The target is a DUF1508 domain-containing protein from Flavobacteriales, with this sequence: MGKFVISKNTNGEFKYEFLNDNEDVILEKSAYKNKAMCLKVIESIKRNAQDDSKFYRKRTTDNECYFNLKSSNGQILGTSKIFEDKATREYAIQLVKIVSPNAPIENYSKKSIKTALKTVI

Our starting binder is a nanobody, numbered straight along its chain rather than by an antibody scheme: QVQLVESGGGLVQAGGSLRLSCAASGFTSSIDEVAWFRRAPGKEREFVAAINLNNGRAFYTDSVKGRFTISRDHAKNTVSLQMNSLRPEDTAVYYCATMNSIPFKLYWGQGTRVTVSA

This is the structural model for those sequences.
């Protein structure tokens, strides 16, 4: 299975990541003001991932493979990691399509806050 | 060295069945997932199915759901693809691949040819 993880960076910005069962980051987007925005985008991902036309297959200037997942209005919902080849990118797209609808959402920032509180206290 | 060997390909009439097998040697304790891809004449490789070897979960491309089943035989250390209700459009070379996390990449077998006649 896969999962969504929401976390907060040192700048106070939130991001989500979609991870496979091996904890590889497959799809992500950052710079959200709060957790609620991440949750809204995750729901949009679950809907839009059902439509293959929403996966925009791209290459870097070094000819590496990646993809963007977009909403119906063209907003980028997430950008994938860089893949060495097309086949690995297509596996990742299938993973998002098939697994994301029922993927749990975990709050990684709670784990970080817990650790920081233990250290201070 | 990692080696993947596919078997079970052949010629079958539409509506028939085939069972493909993928045997891996030299890396059985480190494999996280096994996937099947196929390449039809004149087309690029496309994803068919994958199974996670730690939890047994499988997922399939839409065109094969309900017809194909991917499974692992722990005793034989093989992964199989049972292909039922075959159609001419299933004609392809079928490849098994392993997925590693580091690097995040697929490693390929040589392929086995499946031909489905009308």

Nothing here is measured in a lab: every structure and every outcome is a computer prediction.

We begin with D32T, which yields a binder predicted to grip the target more firmly than the starting design. In CDR1, the aspartate rests against the target's N22. Threonine keeps that contact and adds a hydrogen bond, so a small, neutral hydroxyl side chain seems to suit this amide better than a carboxylate does. The variant becomes the parent, the design we build on and compare against.

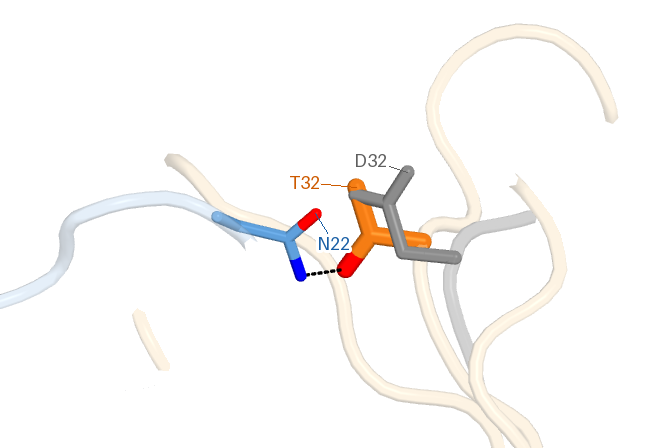
D32T beside target N22, with the old side chain in gray, the new one in orange and the target in blue. In every panel, a dashed line is a polar contact in that particular model; the text goes by what most predictions agree on, which may be fewer bonds.

E33D, compared with the parent, is predicted to preserve affinity. The CDR1 glutamate hydrogen-bonds to the target's Y91, while aspartate, one carbon shorter, bonds to the target's N22 instead. One polar contact apparently pays for the other, and we keep the parent.

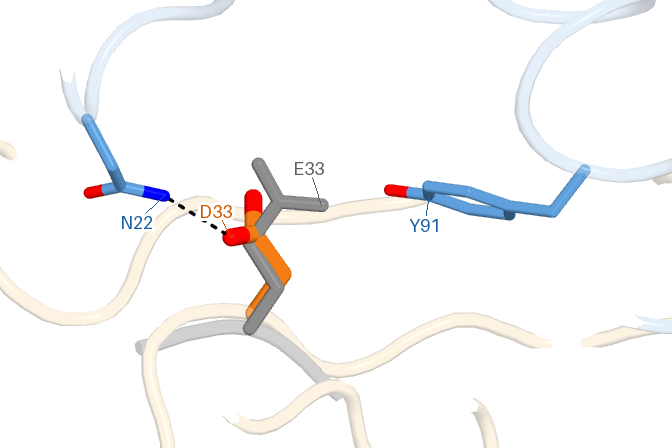
E33D with target residues N22 and Y91.

For N54I+S101G, predicted affinity is severely compromised. In the parent, N54 of CDR2 hydrogen-bonds to the target's N22, and S101 of CDR3 grazes the target's N22 and D24. The variant cannot be placed reliably, so we have no new contacts to read. Isoleucine's side chain cannot hydrogen-bond, and glycine may loosen the loop, but we cannot separate their effects. Neither is kept.

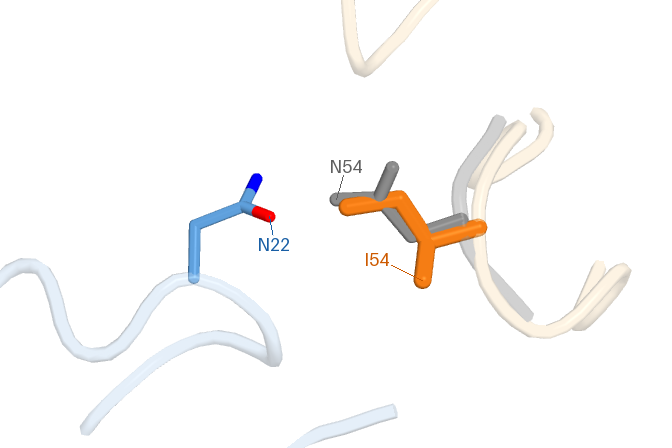
N54I near target N22, with the variant laid onto the parent's pose.

As a result of R57N, modelled affinity is neither gained nor lost. This CDR2 arginine lies against the target's M1 and forms a salt bridge with its D21. Asparagine still meets M1 and offers D21 a hydrogen bond, which suggests that a neutral donor serves about as well as a positive charge. The parent stays.

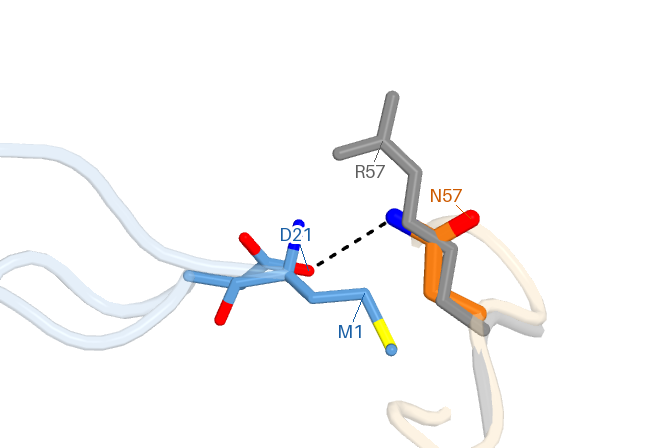
R57N with target residues M1 and D21.

Should the binder carry A50Y+S101E, its affinity is expected to fall sharply. A50, in CDR2, sits just within reach of the target's Y91, and a tyrosine may be too large for that space. Glutamate at binder position 101 would bring a negative charge toward the target's D24. Either could be responsible, and with no dependable model of the complex, both ideas remain guesses. We drop the pair.

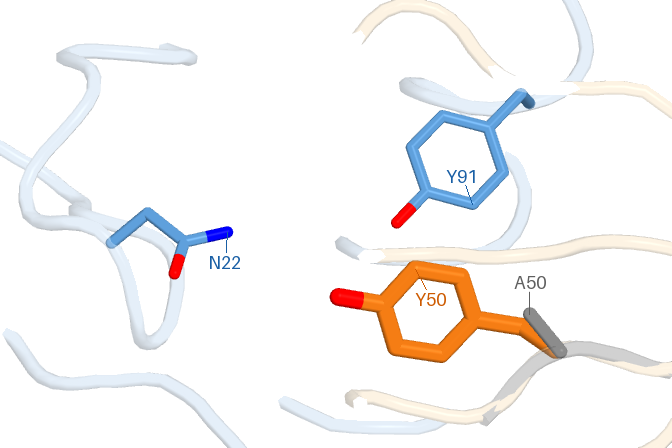
A50Y near target N22 and Y91, with the variant superimposed on the parent's pose.

If we make F59V+S101I, predicted binding is much poorer. F59 in CDR2 spreads its ring across the target's M1, Y91, L95, I98 and V99, whereas valine reaches only I98. The binder's I101 finds no stable partner. Elsewhere, binder T32 and N55 lose their hydrogen bonds to the target, and binder E33 comes near the like-charged target D21. Uncovering the hydrophobic patch is a plausible cost, though this variant does not isolate it. We keep neither substitution.

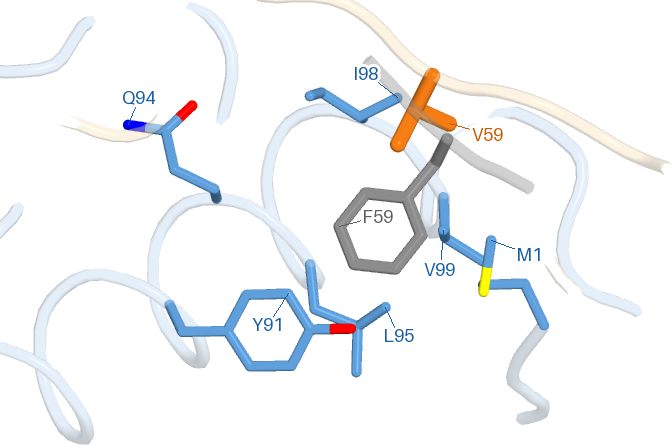
F59V with target residues M1, Y91, Q94, L95, I98 and V99.

A58V yields a binder predicted to hold the target far less firmly. This CDR2 alanine only brushes the target's M1, and valine makes no lasting contact. Binder N52 gains a hydrogen bond to target D21, while binder L106 loses touch with target A87. These contacts do not explain so large a drop. Perhaps a branched side chain disturbs the nanobody's own structure next to F59. Alanine stays.

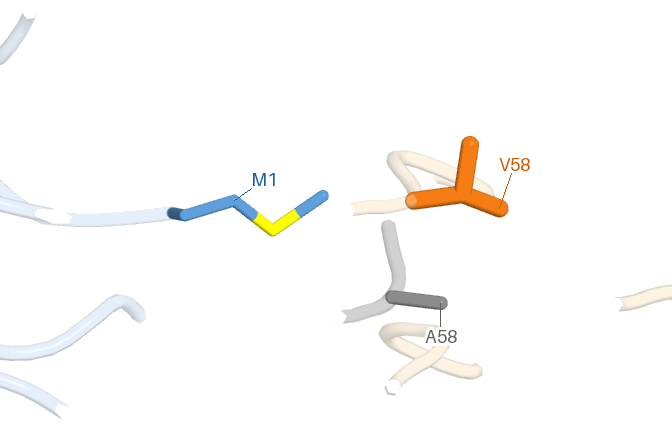
A58V beside target M1.

S101D, compared with the parent, is predicted to reduce affinity greatly. Serine makes only glancing contact with the target's N22 and D24, yet with aspartate there, no trustworthy binding arrangement emerges. This time position 101 changes alone, so we can assign the loss to it. Repulsion from D24 is possible, but would not account for the glycine and isoleucine variants. A need for a small, neutral, polar residue fits them all, although each earlier one carries a second substitution. We retain serine.

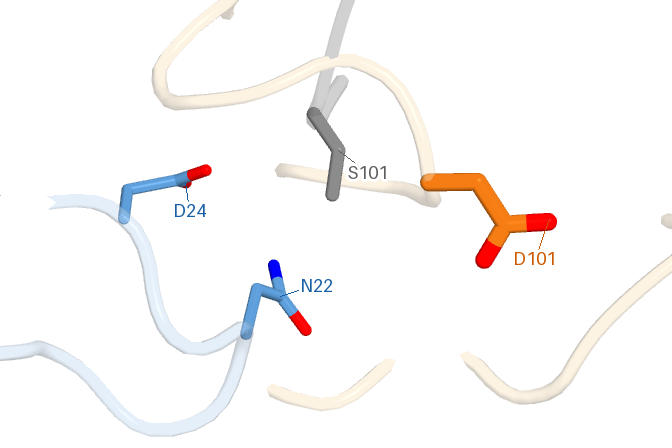
S101D with target residues N22 and D24.

For F104W, predicted affinity is improved. This CDR3 phenylalanine nestles among the target's D24, I26, K81, F83, T88 and Y91. Tryptophan keeps those neighbors, extends to target A92 and hydrogen-bonds to D24, while binder A50 settles against Y91. The indole probably fills the site more fully, and it has an NH donor that phenylalanine lacks. This is our new parent.

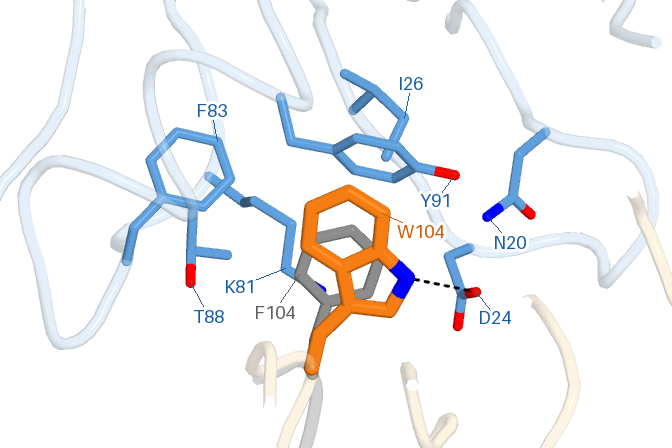
F104W among target residues N20, D24, I26, K81, F83, T88 and Y91.

As a result of W104E, much of the computed affinity is lost. We give up the ring that makes all those contacts, and the binder no longer has a well-defined position on the target. A carboxylate is presumably a poor match for a largely nonpolar site bordered by the target's acidic D24. Tryptophan remains.

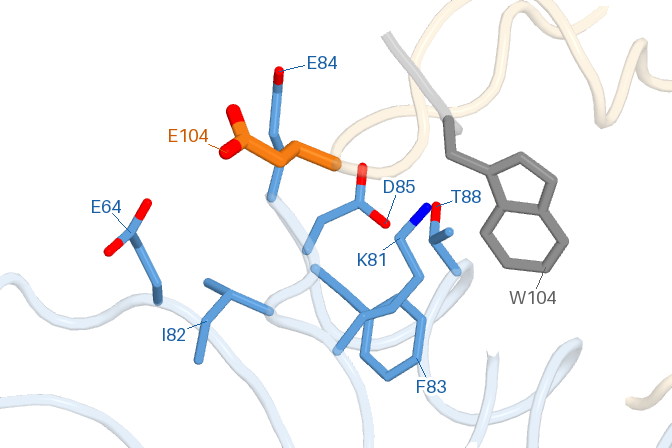
W104E laid onto the parent's pose, with target residues E64, K81, I82, F83, E84, D85 and T88.

Should the binder carry T32S, its affinity is expected to fall. In the current parent, T32 leans on the target's N22. Serine hydrogen-bonds to N22 but gives up the packing. Binder N52 also loses its bond to N22, and binder L106 its contact with target Y91. Threonine's methyl group thus appears to supply something a hydroxyl alone cannot, and we keep it.

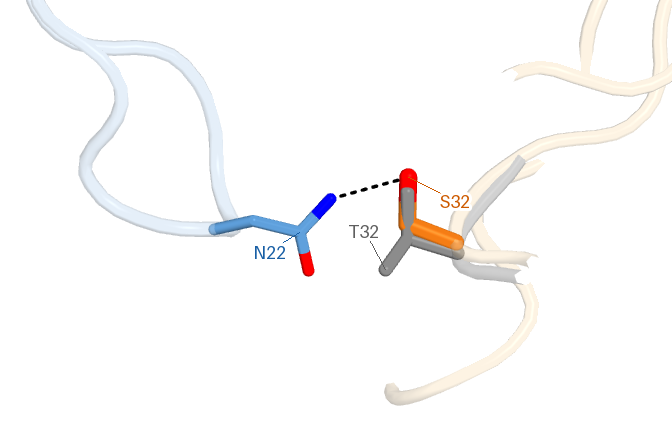
T32S beside target N22.

If we make N54Y+R57N, binding is predicted to be better. Both positions lie in CDR2. Tyrosine gives up the hydrogen bond to the target's N22 and merely skims that residue. N57 again rests on target M1 and replaces the salt bridge to target D21 with a hydrogen bond. R57N alone makes little difference in an earlier parent, which points toward the tyrosine or the combination, but the contacts do not explain the gain. We carry both forward.

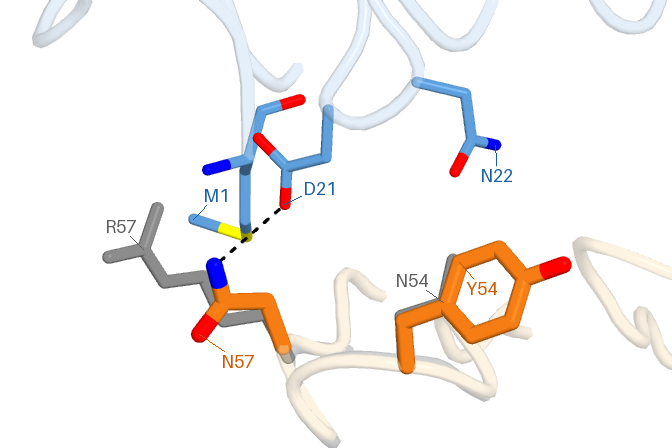
N54Y+R57N with target residues M1, D21 and N22.

E33R+Y54N yields a binder whose predicted grip is far weaker. In the parent, E33 hydrogen-bonds to the target's N22 and Y91 and lies against the Y91 ring, while Y54 scarcely meets N22. The variant's placement is too uncertain to show what replaces these contacts. Arginine is longer and oppositely charged, so it may break that network, but we are also undoing part of the previous step. The blame stays undivided, and the parent stands.

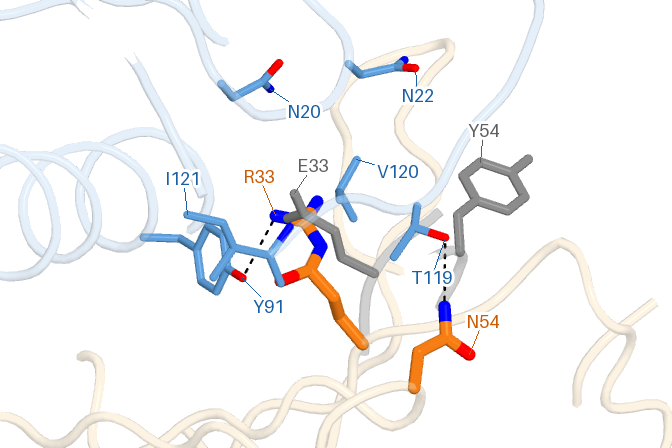
E33R+Y54N overlaid on the parent's pose, with target residues N20, N22, Y91, T119, V120 and I121.

A58T+W104F is predicted to reduce affinity steeply relative to the parent. Returning to phenylalanine removes the hydrogen bond to target D24 and the contacts with target Y91 and A92. Threonine, like alanine, hardly reaches target M1. Binder N52 also loses its bond to target N22, and binder P103 parts from target E84. Both substitutions are suspects: one reverses an earlier gain, and the other puts a branched residue where valine fares badly. We take neither.

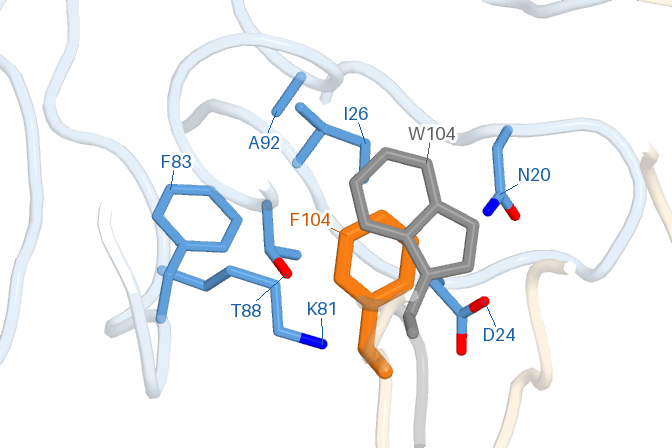
W104F among target residues N20, D24, I26, K81, F83, T88 and A92.

With N52F+N55T, modelled affinity is improved. In CDR2, F52 trades asparagine's hydrogen bond to target N22 for packing against the target's M1, N20, D21 and L95. T55 preserves the hydrogen bond to D21 and also presses against it. The added packing plausibly outweighs both the lost bond and a new closeness between two acids, binder E33 and target D24. We cannot credit either substitution alone, and both enter the parent.

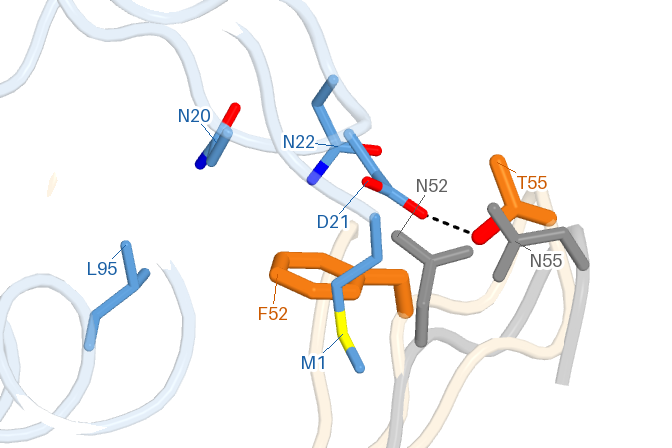
N52F+N55T with target residues M1, N20, D21, N22 and L95.

If we make L106Y, binding is expected to be much poorer. This CDR3 leucine sits against the target's T88 and Y91 and makes a backbone hydrogen bond to T88. Tyrosine touches target E84 and T88, but loses that bond and the Y91 contact, and the whole binder shifts. Binder E44 gains a salt bridge to target K86, while binder E33 loses its bond to target N20 and binder F52 leaves target M1. The larger ring seems to fit only by unsettling the rest of the interface, so leucine stays.

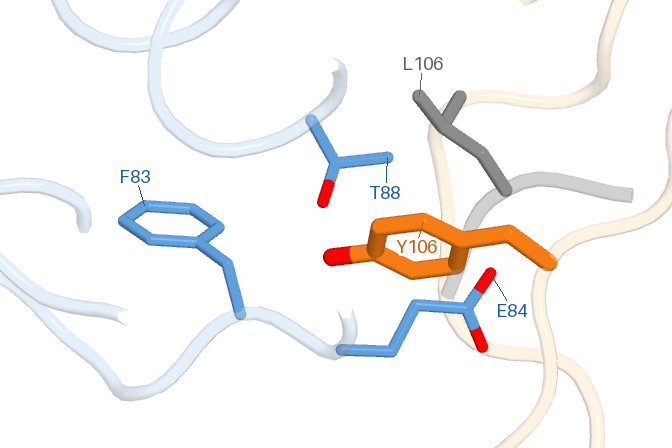
L106Y with target residues F83, E84 and T88, with the parent laid onto the variant's pose.

The best design overall is therefore D32T+N52F+N54Y+N55T+R57N+F104W. Its interface is modelled with confidence, and it is predicted to bind far better than the starting nanobody. Here is its sequence: QVQLVESGGGLVQAGGSLRLSCAASGFTSSITEVAWFRRAPGKEREFVAAIFLYTGNAFYTDSVKGRFTISRDHAKNTVSLQMNSLRPEDTAVYYCATMNSIPWKLYWGQGTRVTVSA

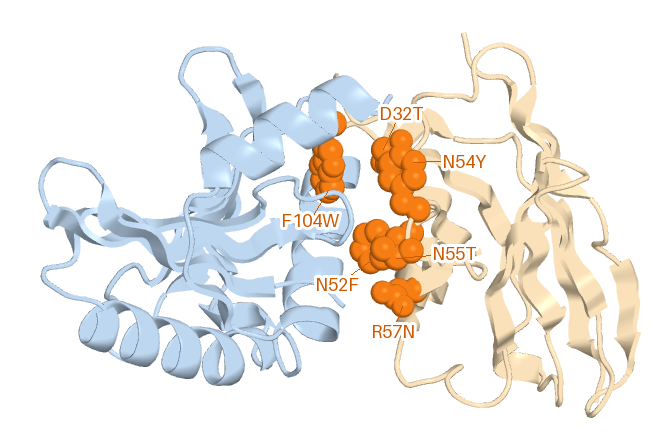
The whole final complex, with the target in pale blue, the binder in pale orange and the side chains that differ from the start as orange spheres.

So what does this target want? The predictions favor broad hydrophobic cover over the target helix running from A87 to V99, centered on Y91. On the binder, that means tryptophan at 104, which combines bulk with a donor for target D24, phenylalanine at 59, and leucine rather than tyrosine at 106. The binder's framework residues F37, F47 and W108 meet the same helix, although no variant tests them.

Around the target's N20, D21 and N22, the predictions favor hydrogen bonds backed by packing. The binder offers threonine at 32, an acid at 33, and phenylalanine at 52 together with threonine at 55. Its position 57 can serve D21 with either arginine or asparagine, and tyrosine at 54 is favored alongside the asparagine.

They argue against putting an acid at binder position 101 or 104, and against a branched residue at 58. Bulk at 50, a smaller residue at 59 and arginine at 33 also look risky, though we see them only in pairs. And treat the binder's A58 and S101 with care: a residue can make almost no contact with the target and still be very costly to replace in these predictions.